Mutations in a nanobody designed against DNA polymerase mu

The target was a 105-residue segment of mammalian DNA polymerase mu, an enzyme involved in repairing double-strand breaks.

Target sequence: GTPPSTRFPGVAIYLVEPRMGRSRRAFLTGLARSKGFRVLDACSSEATHVVMEETSAEEAVSWQERRMAAAPPGCTPPALLDISWLTESLGAGQPVPVECRHRLE

Starting nanobody sequence: QVQLQESGGGLVQAGGSLRLSCAASGSTSGIDLMGWYRQAPGKEREFVAGILRAGLTNYADSVKGRFTISRDNDTVYLQMNSLKPEDTAVYYCAATERRTSYYSGDPEYWGQGTQVTVSS

Folding the sequences together gives this model.
Amino acid sequence: GTPPSTRFPGVAIYLVEPRMGRSRRAFLTGLARSKGFRVLDACSSEATHVVMEETSAEEAVSWQERRMAAAPPGCTPPALLDISWLTESLGAGQPVPVECRHRLE
Amino acid sequence: QVQLQESGGGLVQAGGSLRLSCAASGSTSGIDLMGWYRQAPGKEREFVAGILRAGLTNYADSVKGRFTISRDNDTVYLQMNSLKPEDTAVYYCAATERRTSYYSGDPEYWGQGTQVTVSS
Repeated sequence: GTPPSTRFPGVAIYLVEPRMGRSRRAFLTGLARSKGFRVLDACSSEATHVVMEETSAEEAVSWQERRMAAAPPGCTPPALLDISWLTESLGAGQPVPVECRHRLE
Repeated sequence: QVQLQESGGGLVQAGGSLRLSCAASGSTSGIDLMGWYRQAPGKEREFVAGILRAGLTNYADSVKGRFTISRDNDTVYLQMNSLKPEDTAVYYCAATERRTSYYSGDPEYWGQGTQVTVSS
């Protein structure tokens, strides 16, 4: 069979693993996919929402700078978001608007 | 340190129900994800159900609609309805802390397991 359809065009989520841990990342990925979210297995230029846990603004910016150095020119950088954006969106069953409290910088 | 104690396993006829409980004790404030895994003889341990402190739940496809996980503070429950012989396994409670960048990804804490046997 085919994988479940994604329901939210323009939303491609990448979960950054080191701070989140593999078992939590797998749980959140499975839950998100069950609700129709597209969750990427690997970080790619398709990512629109990069979700991090226990990550400072400085760490998030450093991560993004390393990623953008390797990205094709002209790529729109993804939103760098705290885990709260994801858990709120999962609770709502749809992507919530990104607000200042979700952003890591 | 966190200790997990399961209870509620046993022998039940196919179609029956069991309710598993798992109480966490110790330094539990850092625990976010709690859940259940199971291991049948000769098989790998597999995820069954999990629940975050915020109340979000997820289930393995094989148990959706039959099992319900719930949580009351540091105790999680697994209500297992419409049991099948294929559900026969040792059921383990597991708990996961939030970690800094060095976490390997497996749950840190495991219970001793409780046997569930479903007879045909």

The site comprised the target's Pro18 to Gly21 loop, a helical stretch from Arg22 to Ser34, the loop residues Glu53 and Glu54, and a helical patch formed by Thr87, Leu90 and Gly91. Residues are numbered sequentially along each chain, not by an antibody scheme. All structures and mutational effects described here were computed rather than measured. The starting design, which could not be placed confidently on the target, was the first running best.

1. Predicted binding strength for the Tyr103 to Phe variant, in CDR3, seemed level with the running best. Removing the hydroxyl left the nanobody's placement uncertain, and the mutation was dropped.

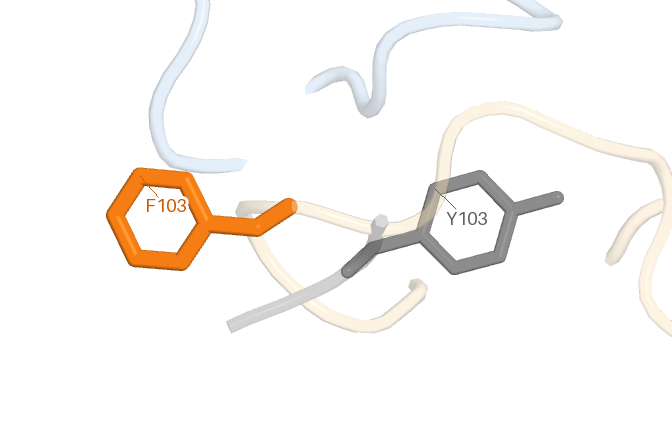
Tyr103 to Phe, with no target residue near enough to draw; close-ups show old side chains in gray, new ones in orange and target residues in blue. Dashes in these pictures mark polar contacts in a single prediction; some don't hold up in repeat predictions, and the text doesn't count them.

2. Where Tyr103 was mutated to Met, modelled affinity was roughly preserved. The backbone of Met103 hydrogen-bonded to the target's Arg22, but this brought no clear advantage, and Tyr103 stayed.

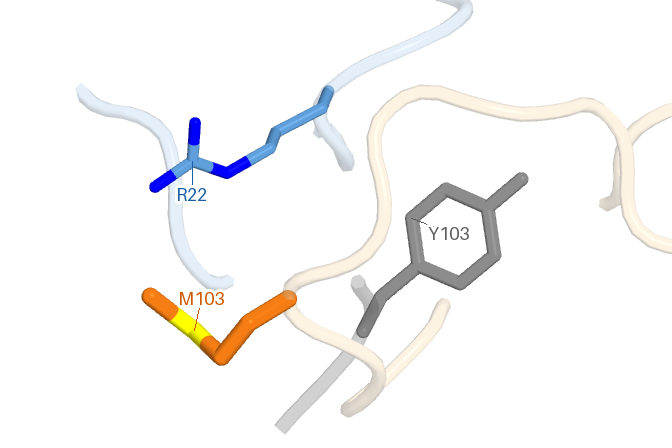
Tyr103 to Met, with target Arg22.

3. With Arg98 to Lys and Arg99 to Pro, both in CDR3, affinity was predicted to increase. The nanobody now had a defined position. Lys98 formed salt bridges with the target's Glu53 and Glu54 and lay against Arg24 despite their like charges, while Pro99 rested on Arg19, Met20 and Gly21. Proline may have stiffened CDR3 and removed an unwelcome charge beside Arg19, although neither mutation was tested alone. The pair became the running best.

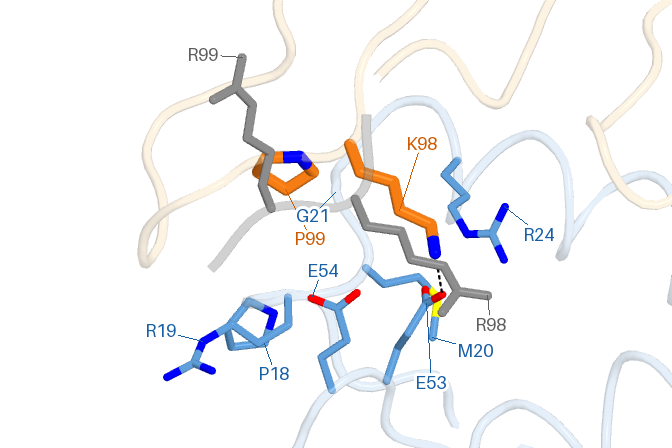
Arg98 to Lys and Arg99 to Pro, with target Pro18 to Gly21, Arg24, Glu53 and Glu54.

4. In the model, Gly50 to Tyr in CDR2 with Tyr103 to Ser appeared to leave the nanobody far worse at binding. Gly50 had grazed the target's Phe27, Tyr103 had made no stable contact, and the variant had no reliable placement. Crowding near Phe27 was a plausible but unisolated cause. Both mutations were discarded.

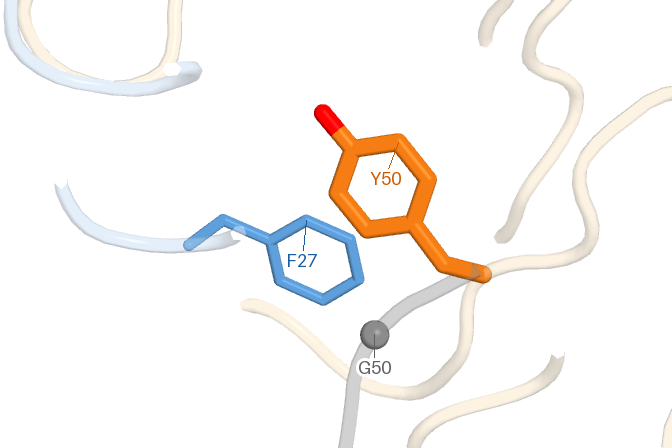
Gly50 to Tyr, with target Phe27.

5. Computed binding strength for the variant combining Leu56 to Tyr in CDR2 and Glu108 to His in CDR3 was lower than for the running best. Leu56 had nestled against the target's Leu31, Thr87 and Leu90. Tyrosine exchanged Leu90 for Gly91 and hydrogen-bonded to the Thr87 backbone, while His108 kept glutamate's bond to Ser23. The lost hydrophobic contact may have outweighed these gains, and neither mutation was kept.

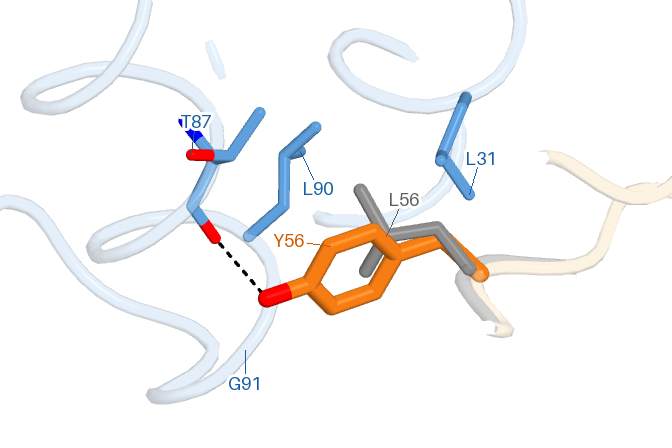
Leu56 to Tyr, with target Leu31, Thr87, Leu90 and Gly91.

6. Where Ile51 to Phe and Asn58 to Val were made in CDR2, predicted affinity fell sharply. Ile51 had only brushed the target's Phe27, whereas Asn58 had lain against Phe27 and Leu31. The variant could not be positioned with confidence and was rejected. Either the larger ring or the branched valine might have disturbed this surface.

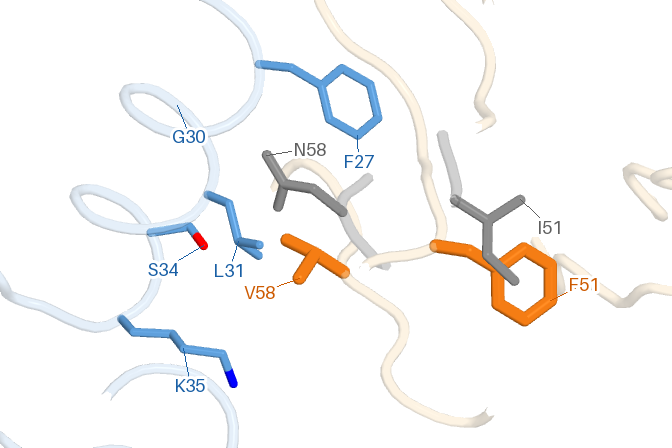
Ile51 to Phe and Asn58 to Val, with target Phe27, Gly30, Leu31, Ser34 and Lys35.

7. On mutation of Pro99 to Ser, affinity was expected to decrease greatly. Proline had covered the target's Arg19, Met20 and Gly21, and with serine the complex became uncertain. This suggested that the ring's shape or rigidity mattered, beyond the mere absence of arginine's charge. Pro99 was retained.

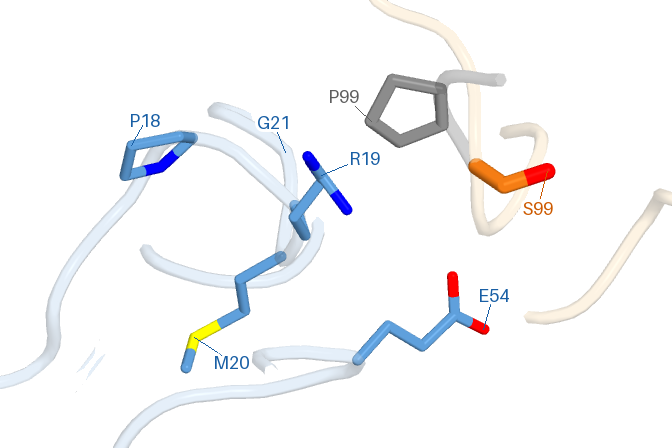
Pro99 to Ser, overlaid on the earlier pose, with target Pro18 to Gly21 and Glu54.

8. In the model, Thr57 to Ala in CDR2 appeared to make the nanobody better at binding. Both residues made only glancing contact with the target's Phe27 and Leu31, so the contacts did not explain the gain. The variant became the running best.

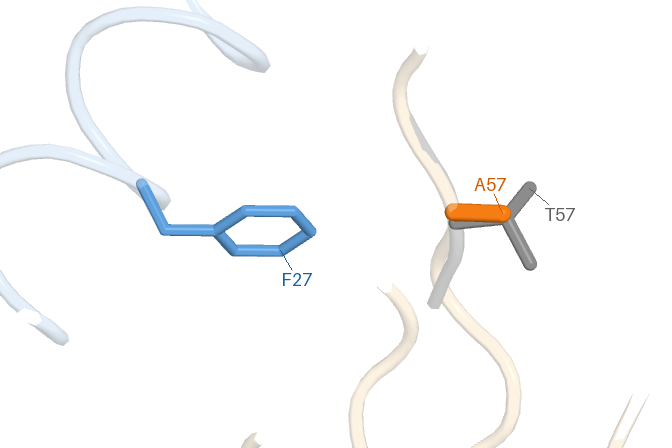
Thr57 to Ala, with target Phe27.

9. Predicted binding strength for the Asp106 to Leu variant, in CDR3, was lower than for the running best. Aspartate had sat against the target's Gly21 and Arg22, hydrogen-bonding to the backbone of Arg22 and Ser23 and to the Ser23 side chain. Leucine made no lasting contact. A carboxylate suits the exposed amides at the start of a helix, which probably explained the loss, and Asp106 stayed.

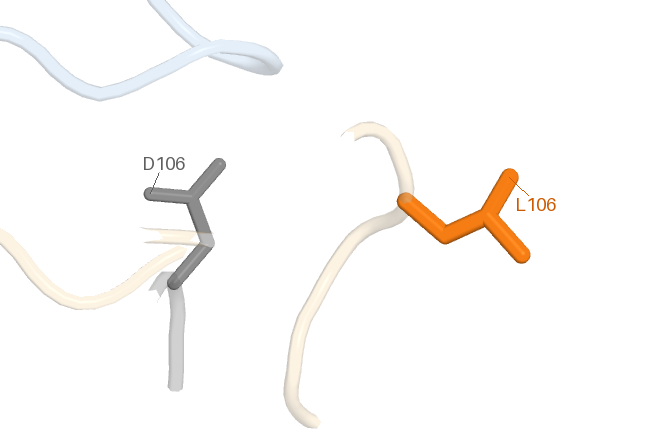
Asp106 to Leu, with no target residue near enough to draw.

10. Where Leu56 was mutated to Ile, modelled affinity dropped steeply. Leucine's fit against the target's Leu31, Thr87 and Leu90 gave way to an unresolved placement. Since the two residues are isomers, side-chain shape seemed to matter beyond hydrophobicity. Leu56 was kept.

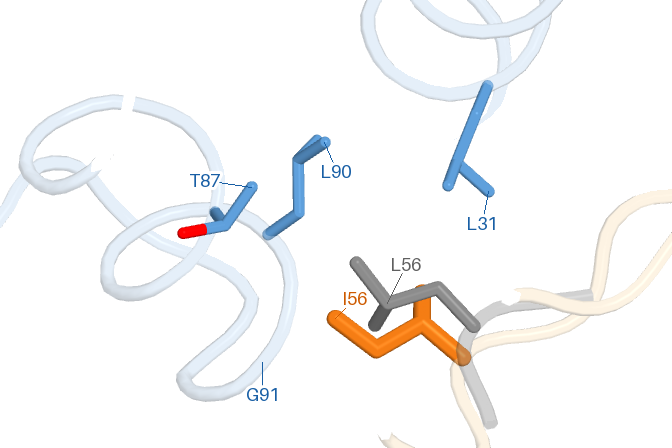
Leu56 to Ile, with target Leu31, Thr87, Leu90 and Gly91.

11. With Tyr103 to Gln and Asp106 to Glu, affinity was predicted to stay about the same. Position 103 still had no consistent contact. Glu106 lay against the target's Gly21 and Ser23 and preserved the backbone bonds to Arg22 and Ser23, though the side-chain bond to Ser23 was lost, as was packing between the nanobody's Asp32 and the target's Arg24. Either acid seemed able to cap the helix. The running best was unchanged.

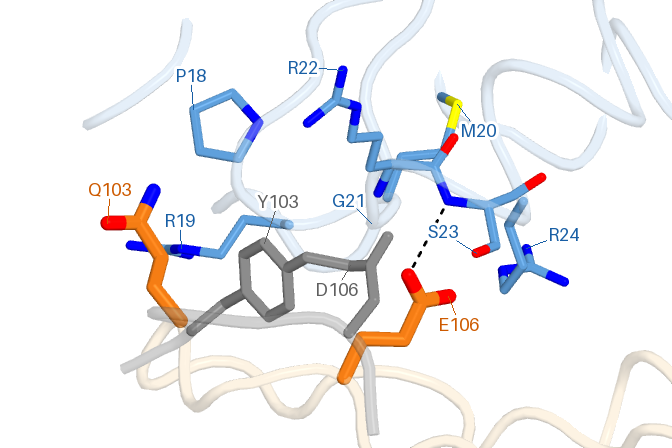
Tyr103 to Gln and Asp106 to Glu, with target Pro18 to Arg24.

12. In the model, Leu33 to Tyr in CDR1 appeared to leave the nanobody much worse at binding. Leucine had fitted against the target's Arg24 and Phe27, and the variant had no dependable placement. The phenol ring was probably too large for this space, and it was not adopted.

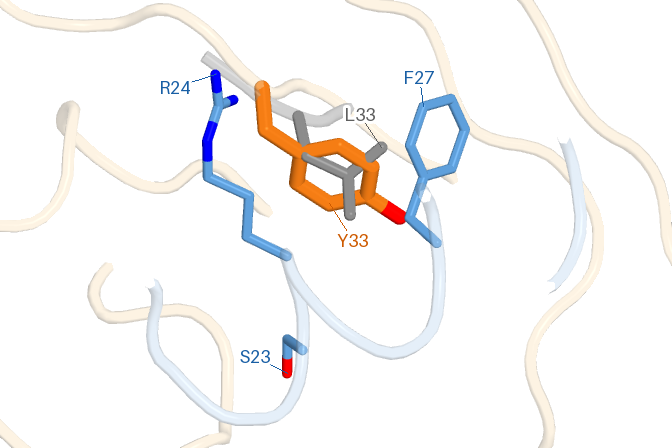
Leu33 to Tyr, with target Ser23, Arg24 and Phe27.

13. Computed binding strength for the variant combining Thr96 to Val and Tyr102 to Glu, both in CDR3, was higher than for the running best. Valine rested on the target's Ser23 as threonine had, while Glu102 reached Pro18, where tyrosine had lacked a stable partner. The added acid may have suited this arginine-rich region, but it formed no salt bridge, and credit could not be divided. Both mutations were carried forward.

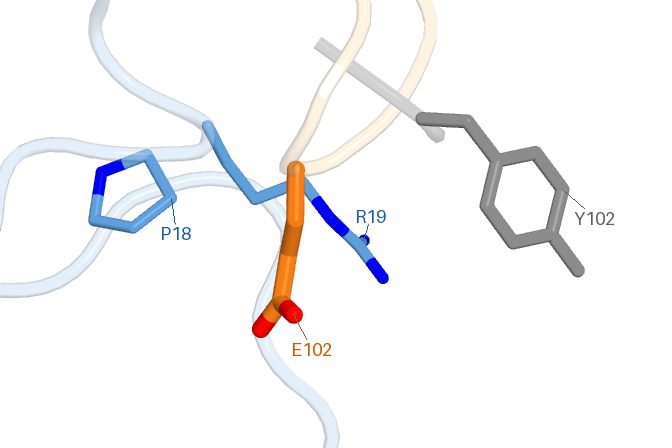
Tyr102 to Glu, with target Pro18 and Arg19.

14. Where Ser101 to Asp and Glu108 to Ile were made in CDR3, predicted affinity was essentially preserved. Serine had skimmed the target's Pro18 and Arg19, and aspartate skimmed only Pro18. Ile108 lost the hydrogen bond to Ser23, but the nanobody's Asp106 regained one to that residue, perhaps compensating. The running best stood.

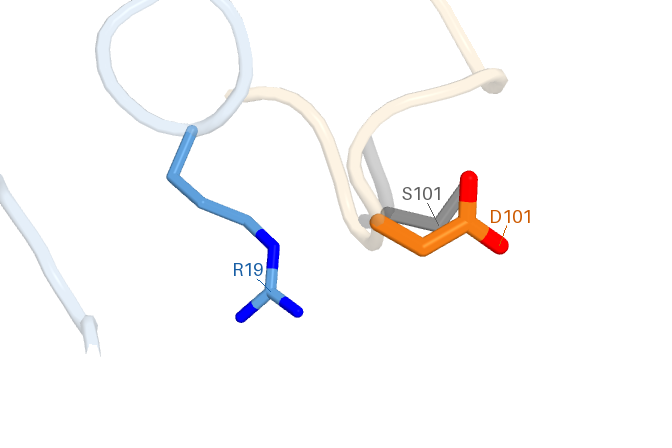
Ser101 to Asp, with target Arg19.

15. With Gly50 to Leu and Pro99 to Val, affinity was expected to decrease severely. The variant could not be placed reliably, leaving no counterpart to glycine's slight contact with the target's Phe27 or proline's seat on Arg19 to Gly21. Replacing Pro99 alone had already been costly, so Leu50 was not necessarily responsible. Both mutations were discarded.

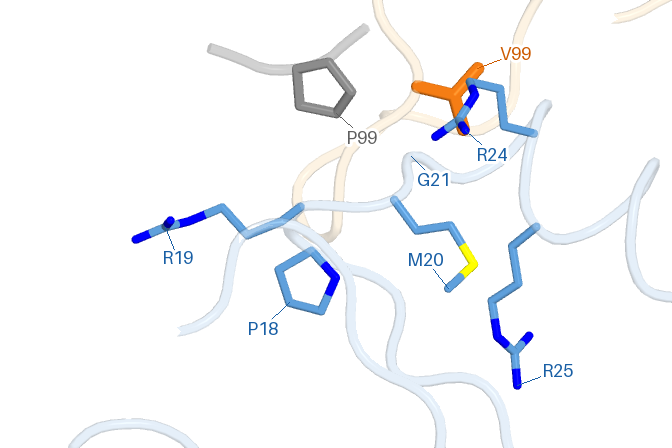
Pro99 to Val, overlaid on the earlier pose, with target Pro18 to Gly21, Arg24 and Arg25.

16. In the model, Leu33 to Tyr, repeated on the newer running best, appeared to leave the nanobody far worse at binding. Leucine's contacts with the target's Arg24 and Phe27 again gave way to an uncertain complex, supporting a size limit here. Leu33 remained.

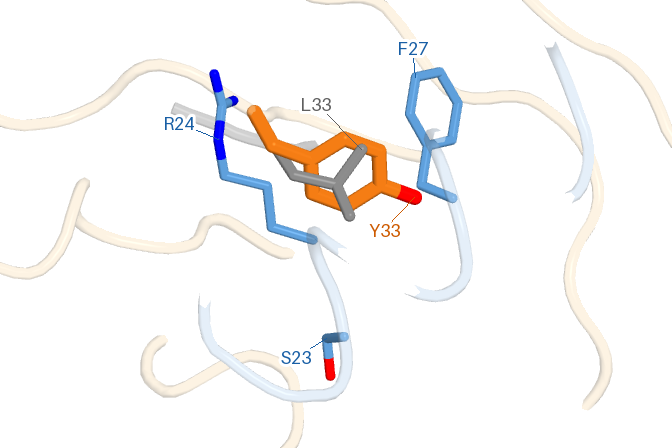
Leu33 to Tyr, with target Ser23, Arg24 and Phe27.

17. Predicted binding strength for the variant combining Val96 to Leu and Asp106 to Leu was lower than for the running best. Leu96 touched the target's Arg24 as well as Ser23, but Leu106 lost the backbone bonds to Arg22 and Ser23. Elsewhere, the nanobody's Asp32 and Leu33 stopped packing against Arg24, Leu56 shifted from Thr87 to Leu31, Asn58 bonded to the Gly30 backbone, and Pro99 reached Glu53. Losing the acid at 106 could have accounted for the decline, as before, and the variant was rejected.

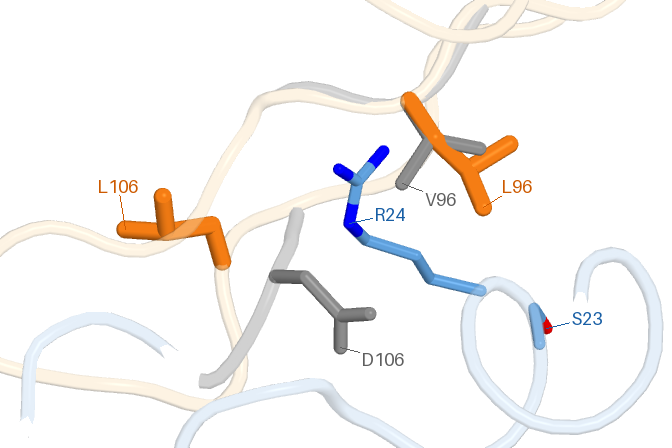
Val96 to Leu and Asp106 to Leu, with target Ser23 and Arg24.

The best design overall was variant 13, carrying Thr57 to Ala, Thr96 to Val, Arg98 to Lys, Arg99 to Pro and Tyr102 to Glu. It was predicted to bind far better than the starting design, with moderate confidence in its interface.

Final sequence: QVQLQESGGGLVQAGGSLRLSCAASGSTSGIDLMGWYRQAPGKEREFVAGILRAGLANYADSVKGRFTISRDNDTVYLQMNSLKPEDTAVYYCAAVEKPTSEYSGDPEYWGQGTQVTVSS

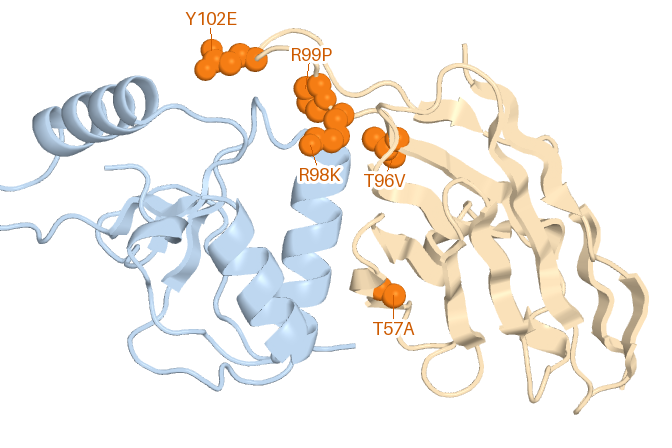
The final complex, with the target pale blue, the nanobody pale orange and side chains differing from the start as orange spheres.

The predictions favored a close hydrophobic fit around the target's Phe27, supplied by the nanobody's Leu33, Phe47 and Leu52 together with Asn58, and leucine at 56 against the target's Thr87 and Leu90. In CDR3 they favored proline at 99 on the Arg19 to Gly21 loop and an acid at 106 to cap the helix at Arg22 and Ser23. The nanobody's Lys98 paired with the target's Glu53 and Glu54, and its Asp32 with Arg24. Ala57 was preferred to threonine, and Val96 and Glu102 were favored as a pair, whereas positions 101, 103 and 108 seemed more permissive. The predictions argued against tyrosine at 33, isoleucine at 56, leucine at 106 and replacing Pro99. Bulk at 50 or 51, tyrosine at 56 and valine at 58 also looked unfavorable, though each was tested only alongside another mutation.